# Fitting a nanobody to a Lactobacillales cell surface hydrolase

This site on a cell surface hydrolase from Lactobacillales mixes hydrophobic side chains with acidic, basic and polar groups across several helices and loops. A binder must cover the nonpolar surface without leaving the polar groups stripped of water and short of partners.

Target sequence: MAQAAKRAGVTKTIVEADVSENGKVTFHGIVKKDDINPIILVNYRNNRDGNEAKLTRYSKNVMLGLKKRYGISEVNLVGHSMGNMSIMYYIINEADNLRLPQVVKVVDIAGHFNGIKGMNEPANVQLNKDGTPTKKSATYQSLERIRQVKNLDKIQFLNLYGDINNQSDGRVSNTSSQSLRSLVSEKAKSYREVKFTGKKAQHSQLHENSQVDRVLIEFLWKK

Starting nanobody: QVQLVETGGGLVQPGGSLRLSCTASGFDFDEVSMNWVRQAPGKGLEWLSSISPHRGMTMYADSVKGRFTISRDNAKNTLYLQMNSLQPDDTAVYFCARSFIDPAGVQFKYWGQGTQVTVSS

Predicted structure:
Amino acid sequence: MAQAAKRAGVTKTIVEADVSENGKVTFHGIVKKDDINPIILVNYRNNRDGNEAKLTRYSKNVMLGLKKRYGISEVNLVGHSMGNMSIMYYIINEADNLRLPQVVKVVDIAGHFNGIKGMNEPANVQLNKDGTPTKKSATYQSLERIRQVKNLDKIQFLNLYGDINNQSDGRVSNTSSQSLRSLVSEKAKSYREVKFTGKKAQHSQLHENSQVDRVLIEFLWKK
Amino acid sequence: QVQLVETGGGLVQPGGSLRLSCTASGFDFDEVSMNWVRQAPGKGLEWLSSISPHRGMTMYADSVKGRFTISRDNAKNTLYLQMNSLQPDDTAVYFCARSFIDPAGVQFKYWGQGTQVTVSS
């Protein structure tokens, strides 16, 4: 994704941010004041924590570092799979925090907002007319707090998911990814979802899919 | 060793009130979401309410909204459920449960023994 944006000419700058287990952020690379659309690749060393406060603190420390170190006042967030959990909890807990950069756009790729098939997603789940799952997982129930976020109405959402001809991307059911609509669309500034099909619509392949990259670049950097 | 102990159940008349408590140990209580769940006789588990560790954000199932209030005291590692306007269908064993976040999302991984609430004339 980052390299596709670089090839398309929307950015020349990619910086890595490493978040240690204690929440310390180290930036590798330089964002110059005149750089266009810099991309920050965030690496969480602790990615198995069962602790909501730590997960939120990791993301918050990155956002504080971006503001303090580079003067960044607005951010777009892109997540794939479990990275979407970090994004959603950051929004729930910190999107109303005026000392942090304003979240403007969110791209959720292969999100499991009602759980993962064969693990914590309820069996035989469908969507109601309003987009709520007919059976709510603990994940969906926990994420419903997002509707209490005041600044949700300033965020544009793009929901990207795959279907390998079985109503799933091979790991995440389409129902689970589509559950994002009922979480955010009533209050969000905008909501759009795009389904991808074929072999490159598989869960891990969405990350390297050129059609996904094109839609993502259009959403994030073009009006 | 994670422990959750529910107390405060009992027999109450319709329209009455009870306050449940859940004392937690063996984990960082103030860093996780906590939940109340119940199981009525012969039925499955029903999630009732959650409270986040950050900002104390609460959620309620429609069946209890307006009647039940979840709260937490992080200094005492204790979760509460204030139940008002109790009805016979509120008769159940009430459990507290900790939210656990892993790559699959949120699960309720640790449970207490439960406390019985009976609403009857």
């Amino acid at each position: 994704m980052a390299q596709a944006a670089k090839r398309a000419g929307v950015t020349k700058t990619i910086v890595e941010a490493d978040v240690s287990e204690n929440g310390k952020v180290t930036f590798h690379g330089i964002v110059k004041k005149d750089d266009i659309n810099p991309i920050i690749l965030v690496n969480y060393r602790n990615n198995r924590d069962g602790n909501e406060a730590k997960l939120t603190r990791y993301s918050k420390n990155v956002m504080l570092g971006l503001k303090k170190r580079y003067g960044i006042s607005e951010v777009n967030l892109v997540g794939h799979s479990m990275g979407n959990m970090s994004i959603m909890y950051y929004i729930i807990n910190e999107a109303d925090n005026l000392r942090l950069p304003q979240v403007v756009k969110v791209v959720d790729i292969a999100g499991h907002f009602n759980g993962i098939k064969g693990m914590n997603e309820p069996a035989n789940v469908q969507l109601n007319k309003d987009g709520t799952p007919t059976k709510k997982s603990a994940t969906y129930q926990s994420l419903e707090r997002i509707r209490q976020v005041k600044n949700l109405d300033k965020i544009q959402f793009l929901n990207l998911y795959g279907d390998i001809n079985n109503q799933s991307d091979g790991r995440v059911s389409n129902t689970s990814s589509q559950s994002l609509r009922s979480l955010v669309s009533e209050k969000a500034k905008s909501y759009r979802e795009v389904k991808f099909t074929g072999k490159k619509a598989q869960h891990s392949q969405l990350h390297e899919n050129s059609q996904v990259d094109r839609v993502l670049i259009e959403f994030l950097w073009k009006k | 060793q994670v422990q959750l102990v529910e107390t405060g159940g009992g027999l109450v008349q319709p329209g009455g009130s009870l306050r449940l408590s859940c004392t937690a140990s063996g984990f960082d209580f103030d860093e996780v979401s906590m939940n109340w769940v119940r199981q009525a006789p012969g039925k499955g588990l029903e999630w009732l309410s959650s409270i986040s560790p950050h900002r104390g954000m609460t959620m309620y199932a429609d069946s209890v909204k307006g009647r039940f209030t979840i709260s937490r005291d992080n200094a005492k590692n204790t979760l509460y459920l204030q139940m008002n306007s109790l009805q016979p269908d509120d008769t159940a064993v009430y459990f507290c449960a900790r939210s656990f976040i892993d790559p699959a999302g949120v699960q309720f991984k640790y449970w207490g023994q439960g406390t019985q609430v009976t609403v009857s004339s």

All structures and changes in binding here are computed, not measured. Residues are numbered sequentially along each chain, not by an antibody scheme. Each variant mutates the nanobody in its best form so far, called the baseline.

## I101F

The binder's I101, in CDR3, rests against target G50, E52 and Y89. In the model, I101F renders the binder less sticky toward the target, so isoleucine stays. No reliable pose emerges, though the rigid ring may simply be too large for the space.

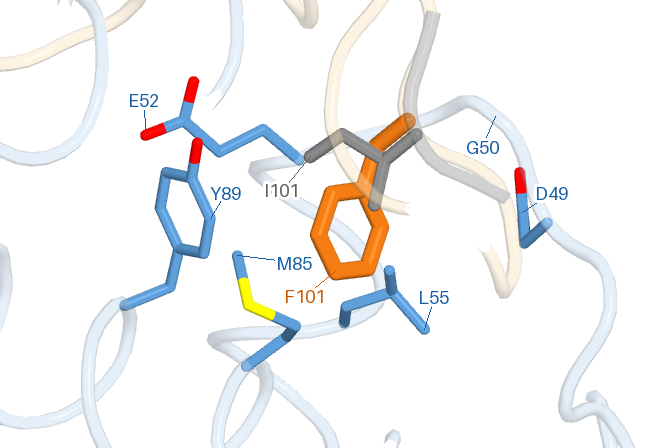
I101F beside target G50, E52, L55 and Y89, with the old side chain gray, the new one orange and target residues blue. Throughout, dashed lines are the polar contacts of just the one model drawn; some don't hold up in repeat predictions, and the text doesn't count them.

## F100D

Next door in CDR3, F100 lies against target G50. Following F100D, predicted binding is greatly enhanced, and this variant becomes the baseline.

The aspartate only grazes G50, but other binder residues gain contacts: V32 meets target N51, and I101 reaches N51 and L55, although V106 loses target S142. Removing the bulky ring plausibly lets the binder settle more closely against this target loop.

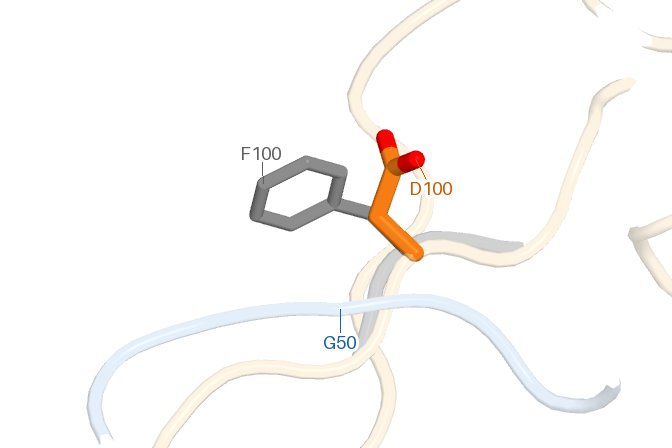
F100D beside target G50.

## R55Y+I101F

In this baseline, R55 in CDR2 has no stable partner. Binder I101 touches target N51, E52, L55 and Y89 and shares a backbone hydrogen bond with G50. The predictions suggest that R55Y+I101F binds far less strongly than the baseline, and neither mutation is kept.

The complex cannot be placed with confidence. Phenylalanine is a suspect, given its earlier result, but the tyrosine's share is unknown.

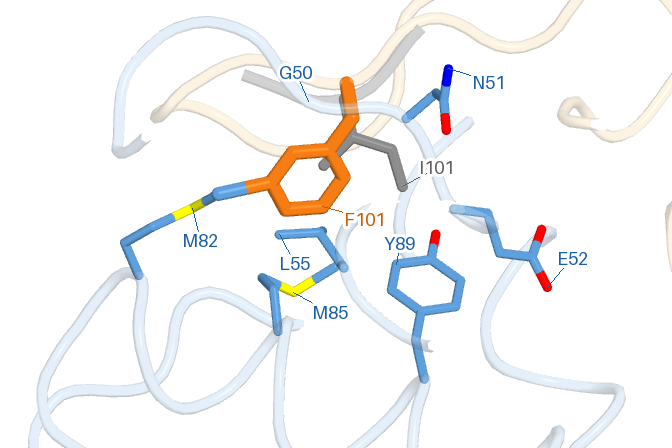
I101F, from the double mutant, among target G50, N51, E52, L55 and Y89.

## M57Y

M57 in CDR2 nestles against target I92 and R145. M57Y appears highly detrimental to modelled binding, so methionine remains.

Tyrosine keeps R145 and reaches target Q148, but loses I92. A flexible methionine can probably follow this hydrophobic surface in a way that a flat ring cannot.

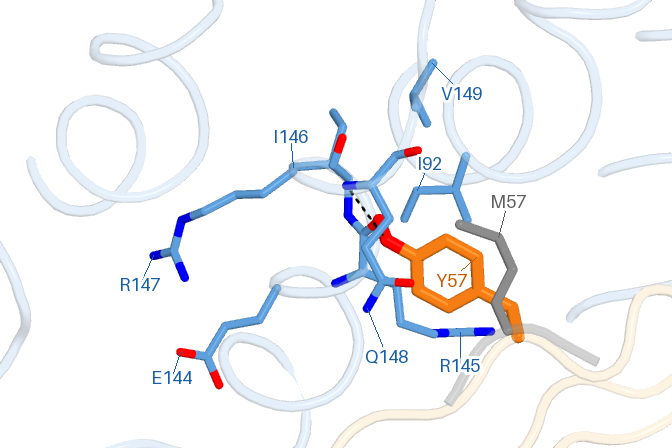
M57Y near target I92, R145 and Q148.

## Q107I

Q107 in CDR3 contacts target N120. Compared with the baseline, Q107I is predicted to reduce affinity and is dropped. Isoleucine scarcely reaches N120, and a hydrocarbon may be a poorer neighbor for that amide than glutamine is.

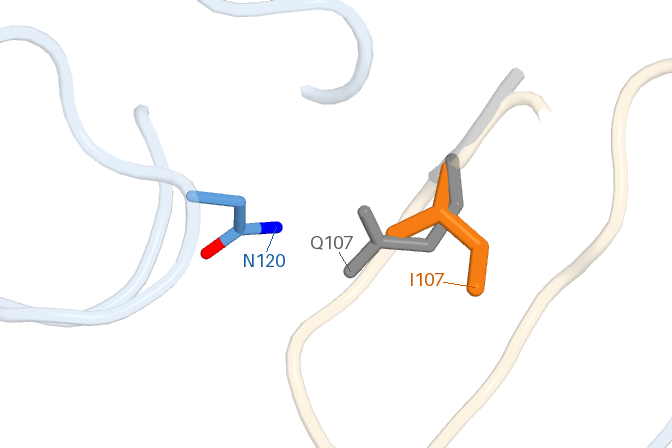
Q107I beside target N120.

## V106L

V106 in CDR3 sits against target A138 and T139, and its backbone hydrogen-bonds to T139. V106L renders the modelled binder much less sticky, so valine stays.

There is no trustworthy pose to inspect. One possibility is that the longer leucine pushes the loop off the target helix, disturbing packing and hydrogen bonding together.

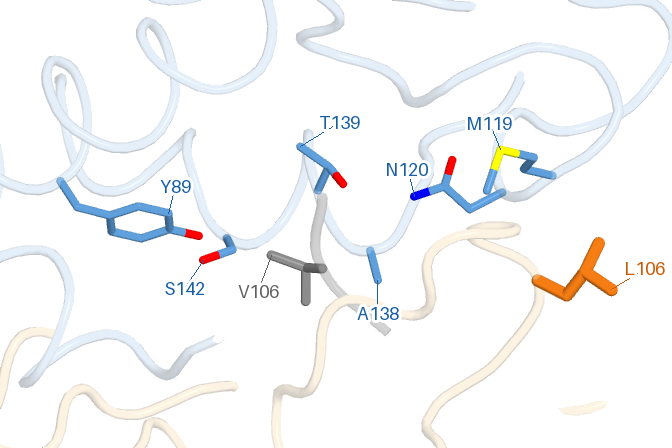
V106L laid onto the baseline pose, near target A138, T139 and S142.

## Q107L

Binder Q107, still against target N120, now becomes leucine. Following Q107L, computed binding is reduced, and glutamine is retained.

Leucine keeps the N120 contact, while binder P103 loses target R48. Two differently shaped hydrophobic residues have now fared worse, suggesting that this position prefers polarity.

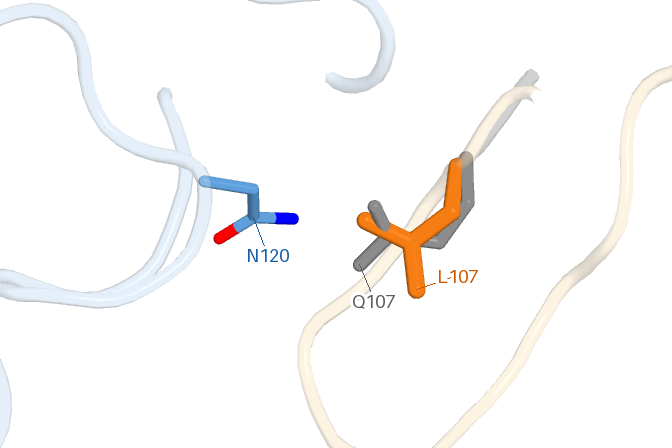
Q107L beside target N120.

## P103Q

P103 in CDR3 touches target R48 and M82, and its backbone hydrogen-bonds to H112. In the prediction, P103Q seems to bind about as strongly as the baseline, which stays unchanged.

Glutamine gives up the packing but preserves the H112 bond, and the backbone of binder V106 gains a bond to target N120. These gains and losses may cancel.

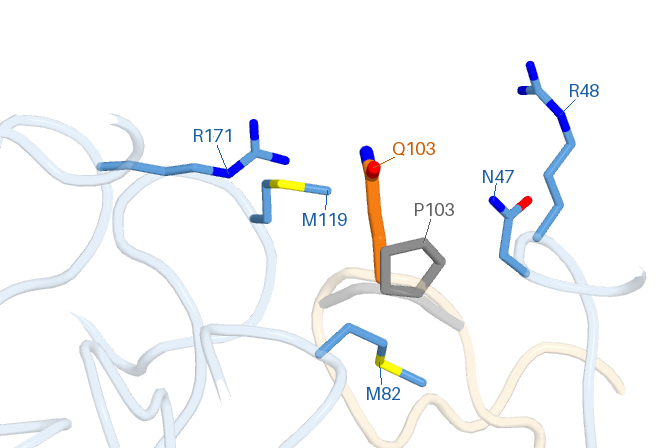
P103Q near target N47, R48 and M82.

## S33D

S33 in CDR1 hydrogen-bonds to target E52. S33D appears severely detrimental to predicted binding and is discarded.

No dependable pose results, but the chemistry suggests a reason. A hydroxyl that can donate a hydrogen bond to glutamate is replaced by a carboxylate that would repel it.

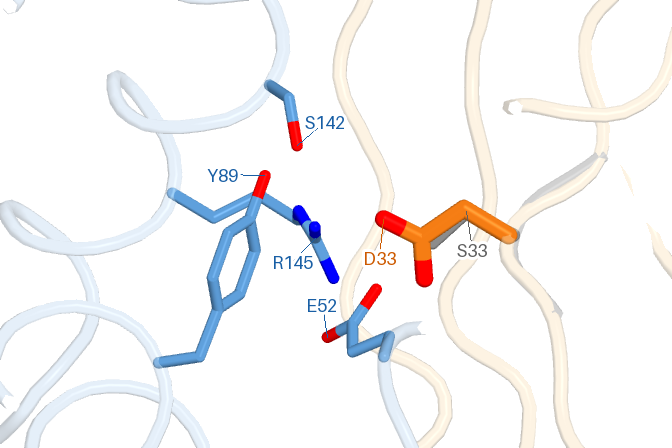
S33D laid onto the baseline pose, near target E52, Y89 and R145.

## V32Y

V32 in CDR1 touches target N51. Relative to the baseline, V32Y is predicted to enhance affinity, and it is carried forward.

Tyrosine keeps the same partner, perhaps offering its amide a broader surface. Elsewhere, binder R55 gains a hydrogen bond to the backbone of target N93, while binder S52 loses target R145, so the benefit may be partly indirect.

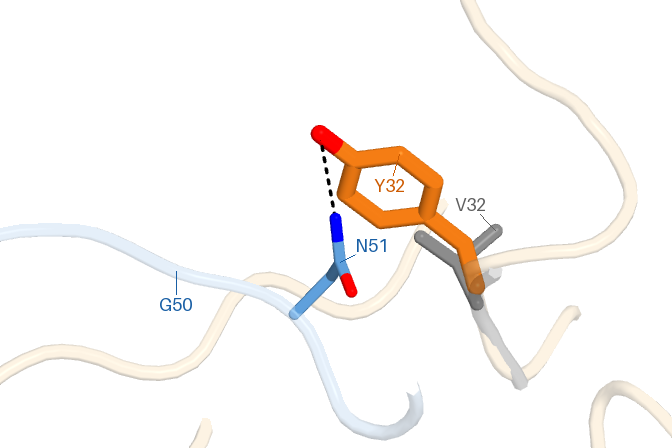
V32Y beside target G50 and N51.

## I101V

Binder I101 contacts target N51, E52, L55 and Y89, alongside its backbone bond to G50. I101V leaves the binder less sticky in the model, so isoleucine is kept.

Valine maintains all of these except E52. With phenylalanine also disfavored, the space seems to suit an intermediate size that valine underfills.

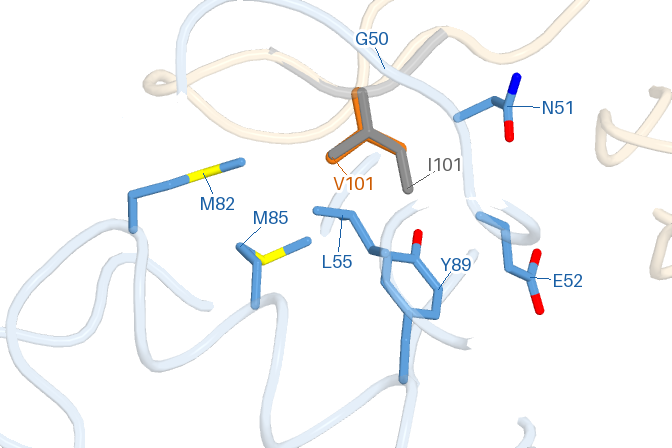
I101V among target G50, N51, E52, L55 and Y89.

## R55K+D102T

Binder R55 now hydrogen-bonds to the backbones of target I92 and N93 and leans on N93. D102 in CDR3 only brushes target R48, D49 and M82. Following R55K+D102T, predicted binding is enhanced, and both mutations enter the baseline.

Lysine has no persistent contact, and threonine just skims target M85. Binder D100 now rests on target G50 and binder P103 on target N47, while binder A104 loses target I116 and M119. These contacts do not clearly explain the gain, and neither mutation can be credited alone.

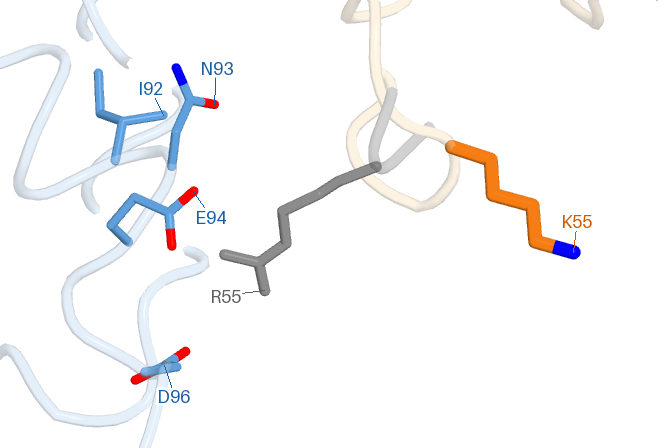
R55K near target I92, N93, E94 and D96.

## I101V+P103D

Binder I101 lies against target E52, L55 and Y89, and binder P103 against target N47 and M82. The I101V+P103D variant seems, by prediction, to bind less strongly than the baseline and is set aside.

The backbone bonds to target G50 and H112 survive, but valine trades target E52 for N51, and aspartate loses proline's packing. Binder D100 also loses G50, although A104 regains target M119 and V106 bonds to target N120. Valine was unfavorable alone, so the aspartate need not be responsible.

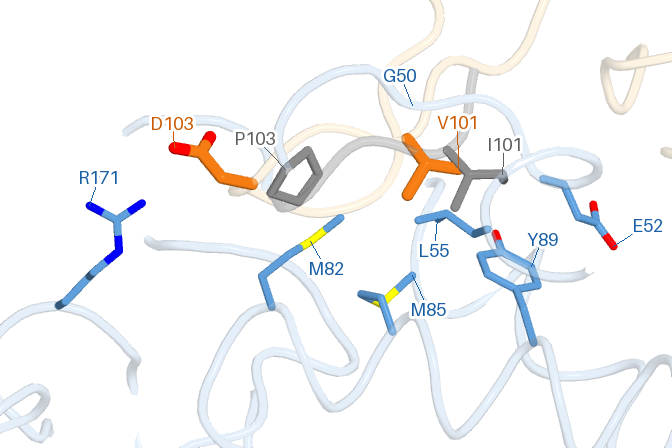
I101V+P103D near target G50, E52, L55, M82 and Y89.

## A104S

A104 in CDR3 hydrogen-bonds through its backbone to target N120. A104S appears inconsequential for computed binding, and alanine stays. Serine makes the same bond, which presumably either small side chain permits.

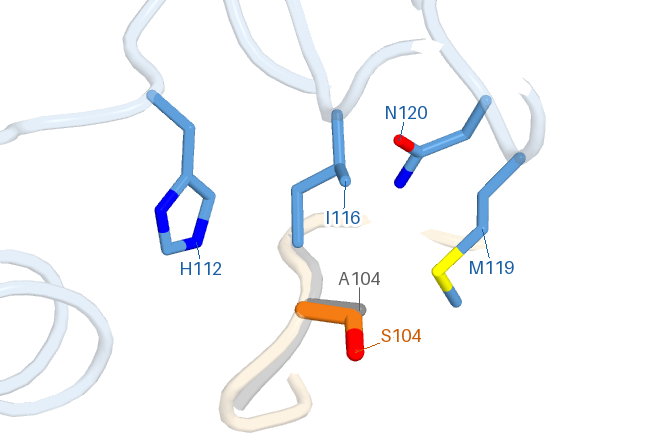
A104S near target H112, I116, M119 and N120.

## V32Y+R55K+F100D+D102T

The best design carries these four mutations. Its interface is confidently modelled, and its predicted binding is far better than that of the starting nanobody.

Final sequence: QVQLVETGGGLVQPGGSLRLSCTASGFDFDEYSMNWVRQAPGKGLEWLSSISPHKGMTMYADSVKGRFTISRDNAKNTLYLQMNSLQPDDTAVYFCARSDITPAGVQFKYWGQGTQVTVSS

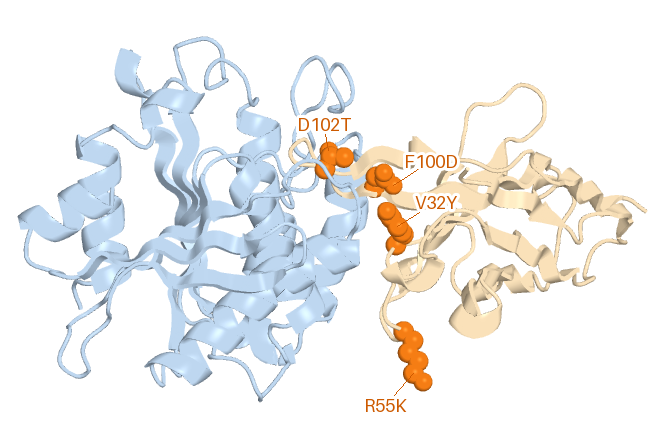
The final complex, with the target pale blue, the binder pale orange and the mutated side chains as orange spheres.

## What this target wants from a binder

The predictions favor a close fit around target G50, N51 and E52. On the binder, that means aspartate over phenylalanine at 100, tyrosine over valine at 32, and a small hydrogen-bonding serine at 33 facing target E52 and R145. Isoleucine at 101 supplies the packing against target L55 and Y89. Binder E31, never varied, adds a salt bridge to target R57.

On the other helices, the models favor flexible M57 against target I92 and R145, and compact V106 against target A138 and T139. Beside target N120, they prefer polar glutamine at binder position 107. Binder positions 103 and 104 hydrogen-bond through their backbones and tolerate glutamine and serine respectively, while K55 and T102 are supported only as a pair.

The changes predicted to weaken binding are an acid at 33, an aromatic ring at 57 or 101, the shorter valine at 101, the longer leucine at 106, and a branched hydrocarbon at 107.